# Tuning an antibody Fv against an Idiomarina Hpt domain

How do you cover exposed nonpolar side chains without stranding the charged and polar groups around them? That is the problem at this largely helical site on an Hpt domain-containing protein from Idiomarina.

Target: MNEMTDCLMNFQRGLRHCDGQVNIYQAVLKAFCEQYANRLCQHHSIASDGLYQELHALKGLSATIGAQSLSELTESAFKNWTSMSDDSRIKALDSIQFELSKVLDEIKEYLTQNN

Starting Fv: VH: EVQLVESGGGLVQPGGSLRLSCAASGFTFSDHSMNWVRQAPGKGLEWVGEIRTEGGDYTTHYAESVKGRFTISRDDSKNSLYLQMNSLKTEDTAVYYCARLLVPARLSGIFSVSFDPWGQGTTVTVSS VL: DIVMTQTPLSLSVTPGQPASISCKSSQSFQPKLAKGFLNWVLQKPGQSPQRLIYEVSKRSSGVPDRFSGSGSGTDFTLKISRVEAEDVGVYYCMQLLVGGTFGQGTKLEIK

In silico complex, binder last:
């Protein structure tokens, strides 16, 4: 039961964003995994414009590939950003990083099984 | 400074073998898929193959013209990419370049994938 | 395999005049997501290749704004608004969706 799968990826939705073209979707997934191999925001201050831009990009890219929960989590963080304490921002980033890591693991499994 | 340096080129007879190396510096080599591209004298660029990161299980993909004869490998602890070339033919005569796959994030929700940087190349001549 | 077809294969241009290079792909780059896998590469005489344009239209660092890329679907174009002597070289379009493939190249010369 699980967790009806604790899956964070909707691969069918992601494939539909690529007009059902499997080779395009696989290229997009591989690019996502390479882009996010490093942890978020390692060299930005918590208040920097660079951090906001990274979160905005992640929100869009994760929705595109079918990671809707990650996209929504990321959007919630940056919409509330100016009203959040530094501690709340750090906790939000930790939560985002945790979900991102799970998304990356699911993508790797998908790519291995569909190679 | 981000840099790729190829080595190991030389003169080899048809049917022979040669191993090329590409040394990477100035970036985290293990985070990037890597590629080989070649250019025969007076001709255009021809993609040879790729190898993915550990996260992509080091999978490889090759151009049909080299499949079964060439093998790409990497050693992330040495920041090095390799091309093992077996059963060489005169058609394999070329300058061989390594190239890093670069994948920066974009605000538009579009992935951007390119080769940057390219190495300086190493020359392989296959001749009797 | 995806085939990239460039026209023309050779261009001779008077300095100060525009140049245009066409690249046609055997596979459509629709949806919009696929545009990020279309690149232009320049190889100047005696040099290794270098990234010129990425994401169809984005200039690499140091590339003058007289260079512009455009296109969608199967048809892509590189334009140089005013050709200069330093622009001499061979221009390749390239796809990175399935492995990689290059167009045949377009050699740009000064008349």
């Amino acid at each position: 039961m699980n967790e009806m799968t604790d899956c964070l990826m909707n691969f069918q939705r992601g494939l539909r964003h690529c007009d059902g073209q499997v080779n395009i979707y696989q290229a997009v997934l591989k690019a996502f995994c390479e882009q996010y191999a490093n942890r978020l925001c390692q060299h930005h201050s918590i208040a920097s414009d660079g951090l906001y831009q990274e979160l905005h990009a992640l929100k869009g890219l994760s929705a595109t590939i079918g990671a809707q929960s990650l996209s929504e989590l990321t959007e919630s963080a940056f919409k509330n950003w100016t009203s959040m304490s530094d501690d709340s921002r750090i906790k939000a980033l930790d939560s985002i990083q945790f979900e991102l890591s799970k998304v990356l693991d699911e993508i790797k499994e998908y790519l291995t099984q569909n190679n | 400074e981000v840099q790729l340096v190829e080595s190991g080129g030389g003169l080899v007879q048809p049917g022979g073998s040669l191993r090329l190396s590409c040394a990477a510096s100035g970036f985290t080599f293990s985070d990037h898929s890597m590629n080989w591209v070649r250019q025969a004298p007076g001709k255009g660029l021809e993609w040879v193959g790729e190898i993915r990161t550990e996260g992509g299980d080091y999978t490889t993909h090759y151009a049909e013209s080299v499949k079964g004869r060439f093998t790409i490998s990497r050693d992330d602890s040495k920041n090095s990419l390799y091309l093992q070339m077996n059963s060489l033919k005169t058609e394999d005569t070329a300058v061989y370049y390594c190239a890093r796959l670069l994948v920066p994030a974009r605000l538009s929700g579009i992935f951007s994938v390119s080769f940057d940087p390219w190495g300086q190349g190493t020359t392989v001549t296959v001749s009797s | 395999d995806i085939v990239m077809t460039q026209t023309p294969l050779s261009l001779s241009v008077t300095p100060g005049q525009p140049a245009s290079i066409s690249c046609k792909s055997s596979q459509s780059f629709q949806p919009k997501l696929a545009k990020g896998f279309l690149n232009w590469v320049l190889q100047k005489p005696g040099q290794s290749p270098q990234r010129l344009i990425y994401e169809v239209s984005k200039r690499s660092s140091g590339v003058p704004d007289r260079f512009s890329g455009s296109g969608s679907g199967t048809d892509f174009t590189l334009k140089i608004s005013r050709v200069e002597a330093e622009d001499v070289g061979v221009y390749y379009c390239m796809q990175l969706l399935v492995g990689g493939t290059f167009g045949q190249g377009t050699k740009l010369e000064i008349k």

The structures and binding effects here are computed estimates, presumably reasonable but never measured. Binder residues carry VH or VL, and unprefixed residues belong to the target. Numbering is sequential along each chain. Each candidate is built from, and compared with, the working design, meaning the best so far.

## 1. VL P31D

VL P31, in CDR-L1, rests against C18, D19 and I24. My guess is that aspartate here weakens predicted binding, so the starting design stays.

The new residue holds no steady contact, although its neighbours pick up Q21 and I24. A carboxylate near D19 is probably repelled, leaving the proline's packing unreplaced.

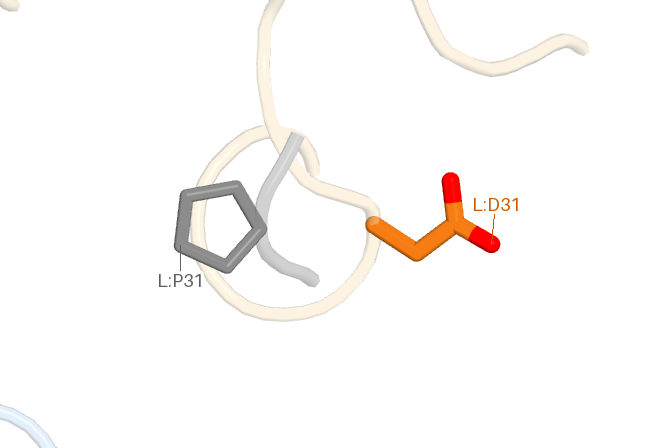
VL P31D with the old binder overlaid on the new pose, old side chain gray and new orange; target residues, blue in close-ups, are too distant to appear. Only one of the repeated predictions is pictured each time, with dashes for its possible hydrogen bonds; the discussion ignores those that don't recur across predictions.

## 2. VH V113L

VH V113, in CDR-H3, only grazes A31. It would seem that leucine leaves predicted affinity lower, and valine stays.

Leucine does pack against A31, and VH V103 gains Q35. These contacts do not explain the decline.

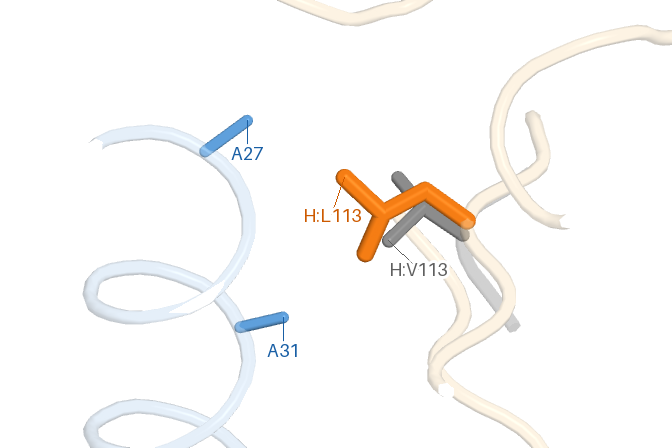
VH V113L with target A27 and A31.

## 3. VH R52D and VH F111V

VH R52, in CDR-H2, lies against the like-charged K30. VH F111, in CDR-H3, covers V28, A31, F32, L61 and I65. The predicted classification for this pair is strongly affinity-reducing, so neither is kept.

VH D52 and VH E50 form salt bridges with K30, but valine reaches only A31 and L61, and VH S33 loses its backbone hydrogen bond to E34. Lost hydrophobic coverage may outweigh the better charge pairing, though the mutations cannot be separated.

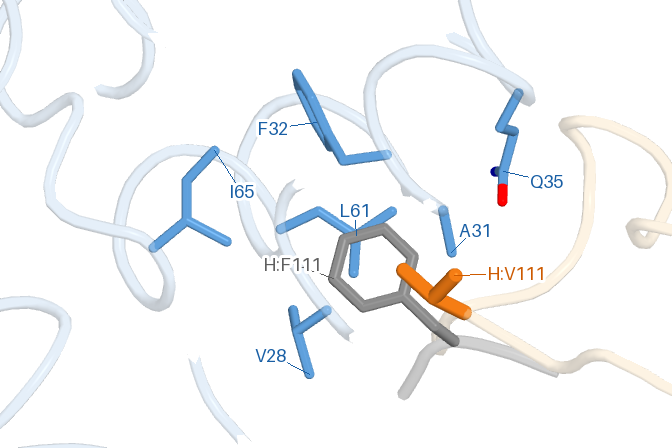
VH F111V with target V28, A31, F32, Q35, L61 and I65.

## 4. VH G56L

VH G56, in CDR-H2, has no stable partner on the target. When leucine is introduced, modelled binding improves, and this becomes the working design.

Leucine settles against C33, while VL V98 loses N23. Covering a fairly nonpolar cysteine, where glycine offers no side chain, plausibly supplies the gain.

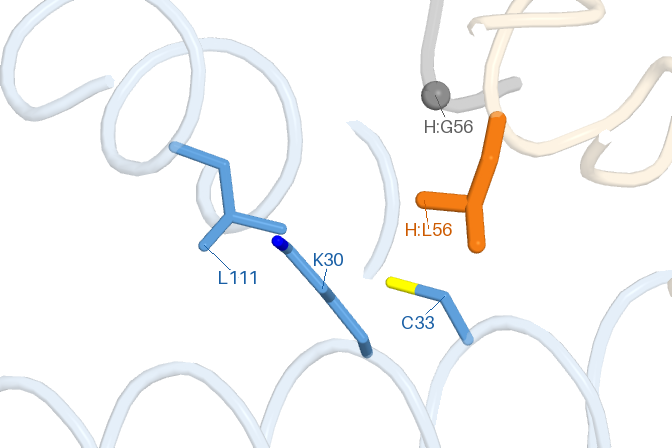
VH G56L with target K30, C33 and L111.

## 5. VH D57Q and VL L97Y

VH D57, in CDR-H2, forms a salt bridge with K108, and VL L97, in CDR-L3, sits on I24. The computed binding outlook is strongly negative, and both mutations are dropped.

Glutamine gives up the bridge and merely brushes T112. Tyrosine keeps I24 and adds A27, while VL L33 loses H17. The missing charge pair is a natural suspect, but tyrosine's bulk could also contribute.

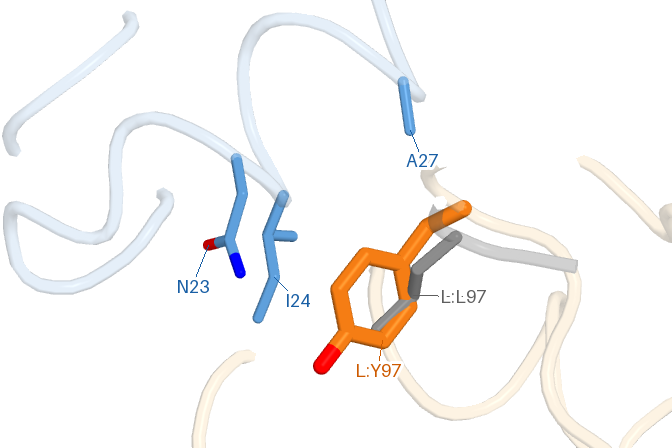
VL L97Y with target N23, I24 and A27.

## 6. VL F37L and VL L97T

VL F37, in CDR-L1, covers A27 and V28, next to VL L97 on I24. I expect this pair to weaken binding greatly, so the working design stands.

Leucine touches I24 and A27 but misses V28, and threonine only skims N23, I24 and A27. Smaller side chains probably leave this nonpolar stretch poorly covered, despite new VH contacts with K30 and E54.

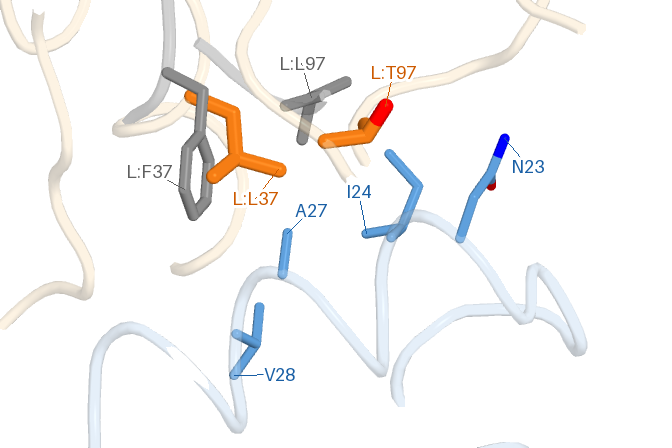
VL F37L and VL L97T with target N23, I24, A27 and V28.

## 7. VH L107Q and VH I110Y

In CDR-H3, VH L107 leans on H56 and A57, while VH I110 just reaches L61. It would seem that these mutations leave predicted affinity about where it was, and they are not carried forward.

Glutamine lies against Q53 and E54, and tyrosine makes only glancing contact with Q35 and L61. The loop adds hydrogen bonds to Q35 and the R39 backbone, apparently in an even trade.

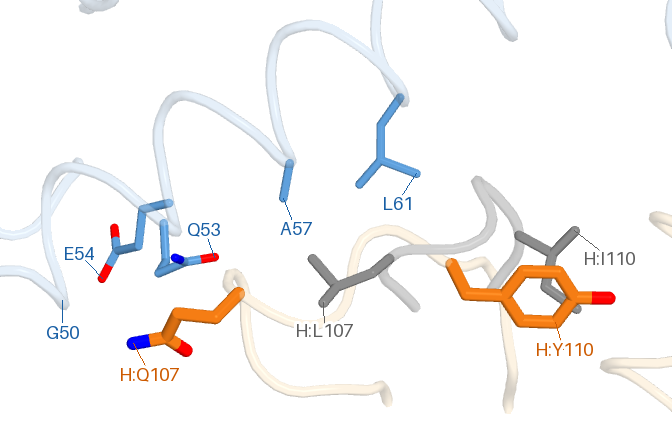
VH L107Q and VH I110Y, old binder overlaid on the new pose, with target Q53, E54, A57 and L61.

## 8. VH L56H

VH L56 rests on C33. The histidine mutant is classed as affinity-reducing in the prediction, so leucine remains.

Histidine touches C33 too. The difference is presumably chemical, since a polar ring costs more to remove from water than leucine does.

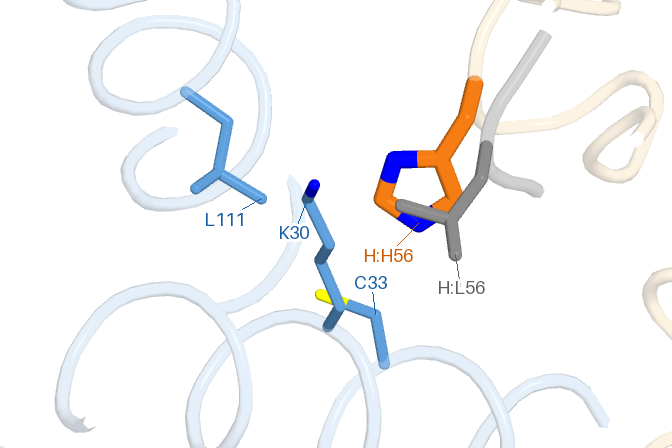
VH L56H with target K30, C33 and L111.

## 9. VH L107T and VL P31N

VH L107 contacts H56 and A57, and VL P31 contacts C18, D19, Q21 and I24. When both mutations enter the working design, predicted binding improves, and both are kept.

Threonine lies against Q53. Asparagine retains packing with C18 and D19 and hydrogen-bonds to D19 and the H17 backbone. A neutral amide can donate hydrogen bonds where candidate 1's aspartate cannot, which may explain the contrast, although threonine could share the credit.

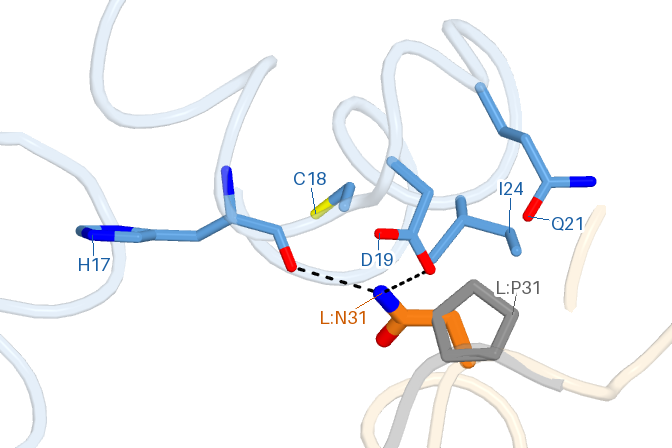
VL P31N with target H17, C18, D19, Q21 and I24.

## 10. VH R52E and VH T107L

VH R52 now touches K30 and forms a salt bridge with E34, while VH T107 meets Q53. The modelled binding outlook is likely negative, so neither mutation stays.

Glutamate swaps the E34 bridge for one with K30, and leucine still meets Q53. As in candidate 3, pairing an acid with K30 brings no net benefit, but a second mutation again obscures the cause.

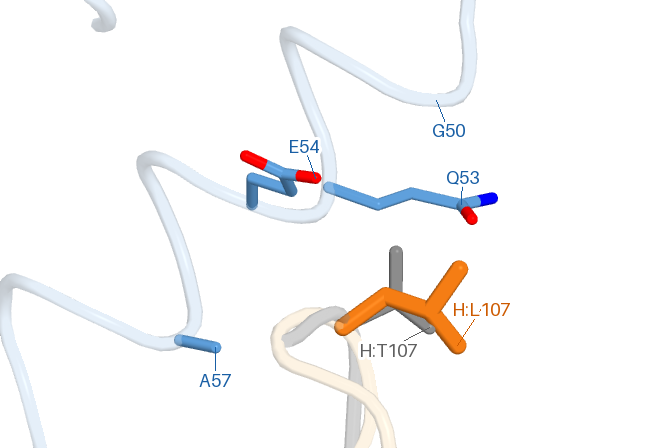
VH T107L with target G50, Q53, E54 and A57.

## 11. VH G55F and VH P104E

Both old residues make backbone hydrogen bonds, VH G55 in CDR-H2 to K108 and VH P104 in CDR-H3 to Q35. My guess is that the pair strengthens predicted binding, and both join the working design.

Phenylalanine keeps the backbone bond and spreads over C33, A37, L104 and K108. Glutamate hardly reaches Q35, but VH A105 now packs there and the VH G109 backbone bonds to T64. VH R52 loses its E34 bridge. The ring's new packing is an appealing explanation, though the CDR-H3 adjustments may matter too.

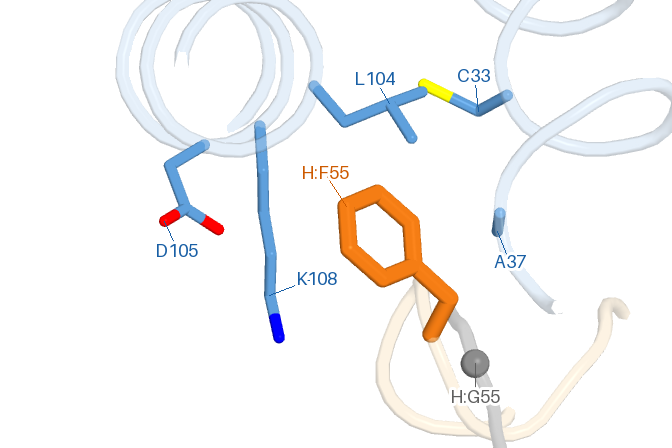
VH G55F with target C33, A37, L104, D105 and K108.

## 12. VH L56I and VH F111Y

VH L56 sits on C33, and VH F111 nestles among V28, A31, F32, Q35, Y36 and L61. It would seem that this pair leaves computed affinity lower, so it is set aside.

Isoleucine loses steady contact with C33, and tyrosine keeps the patch except for Y36. Branching nearer the backbone, a hydroxyl in nonpolar surroundings, or both could be responsible.

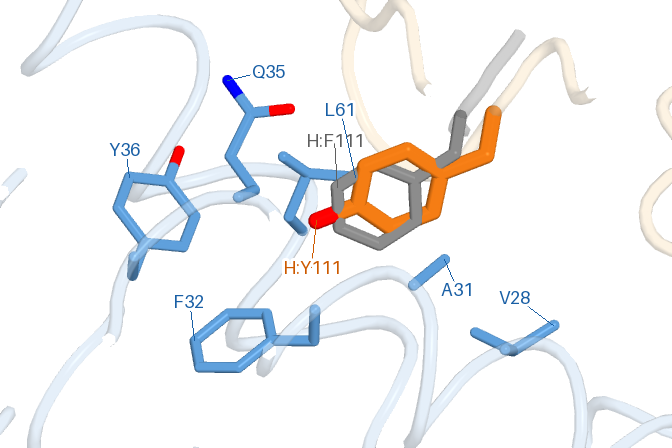
VH F111Y with target V28, A31, F32, Q35, Y36 and L61.

## 13. VH S33G and VH F111R

VH S33, in CDR-H1, hydrogen-bonds to E34 through backbone and side chain, while VH F111 occupies the same patch as before. The predicted classification is affinity-reducing, and neither is adopted.

Glycine scarcely contacts E34, and arginine packs only against L61. Losing hydrogen bonds and placing charge on a hydrophobic surface are both plausible costs.

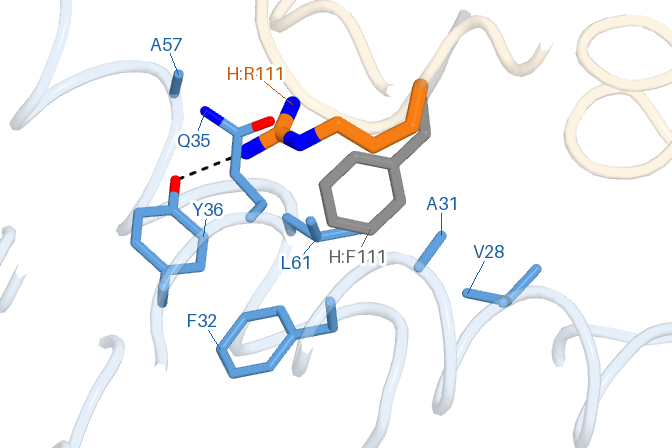
VH F111R with target V28, A31, F32, Q35, Y36, A57 and L61.

## 14. VH F111L

Here VH F111, on its patch around F32 and L61, changes alone. When leucine is introduced, modelled binding holds roughly steady, and the working design keeps phenylalanine.

Leucine retains A31, F32, Q35 and L61 but gives up V28 and Y36, and hydrogen bonds to N38 and T64 disappear elsewhere. This suggests that a sizeable hydrophobic side chain suffices without an aromatic ring.

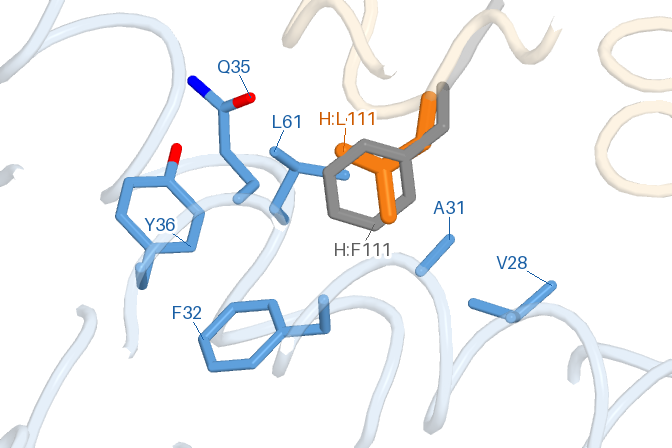
VH F111L with target V28, A31, F32, Q35, Y36 and L61.

## What the target asks of a binder

The best design is candidate 11, predicted to bind far better than the start, with a confidently modelled interface. It carries VH G55F, VH G56L, VH P104E, VH L107T and VL P31N.

Final Fv: VH: EVQLVESGGGLVQPGGSLRLSCAASGFTFSDHSMNWVRQAPGKGLEWVGEIRTEFLDYTTHYAESVKGRFTISRDDSKNSLYLQMNSLKTEDTAVYYCARLLVEARTSGIFSVSFDPWGQGTTVTVSS VL: DIVMTQTPLSLSVTPGQPASISCKSSQSFQNKLAKGFLNWVLQKPGQSPQRLIYEVSKRSSGVPDRFSGSGSGTDFTLKISRVEAEDVGVYYCMQLLVGGTFGQGTKLEIK

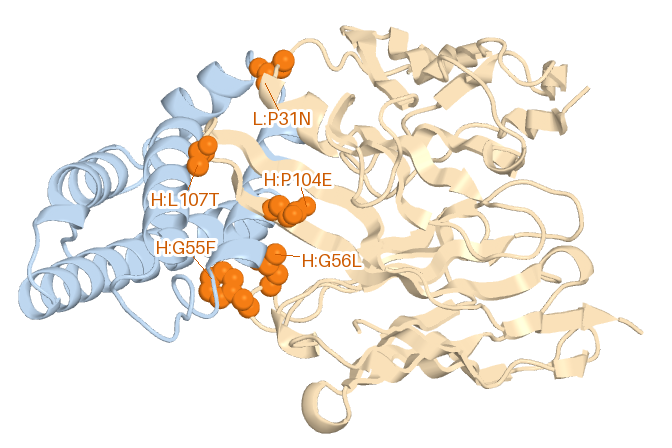
The final complex, target pale blue and binder pale orange, with side chains that differ from the start as orange spheres.

The predictions favor hydrophobic coverage: phenylalanine or leucine at VH 111 against A31, F32 and L61, and leucine rather than glycine or histidine at VH 56 against C33. Paired mutations give less direct support to VH F55 beside A37 and L104, and to VL F37 and VL L97 over I24, A27 and V28.

Around that packing, they favor matched polar partners, again on paired evidence: an amide at VL 31 for H17 and D19, a hydroxyl at VH 33 for E34, and an acid at VH 57 for K108.

They argue against aspartate at VL 31 and leucine at VH 113, and more tentatively against acids at VH 52 or small, polar or charged residues at VH 111.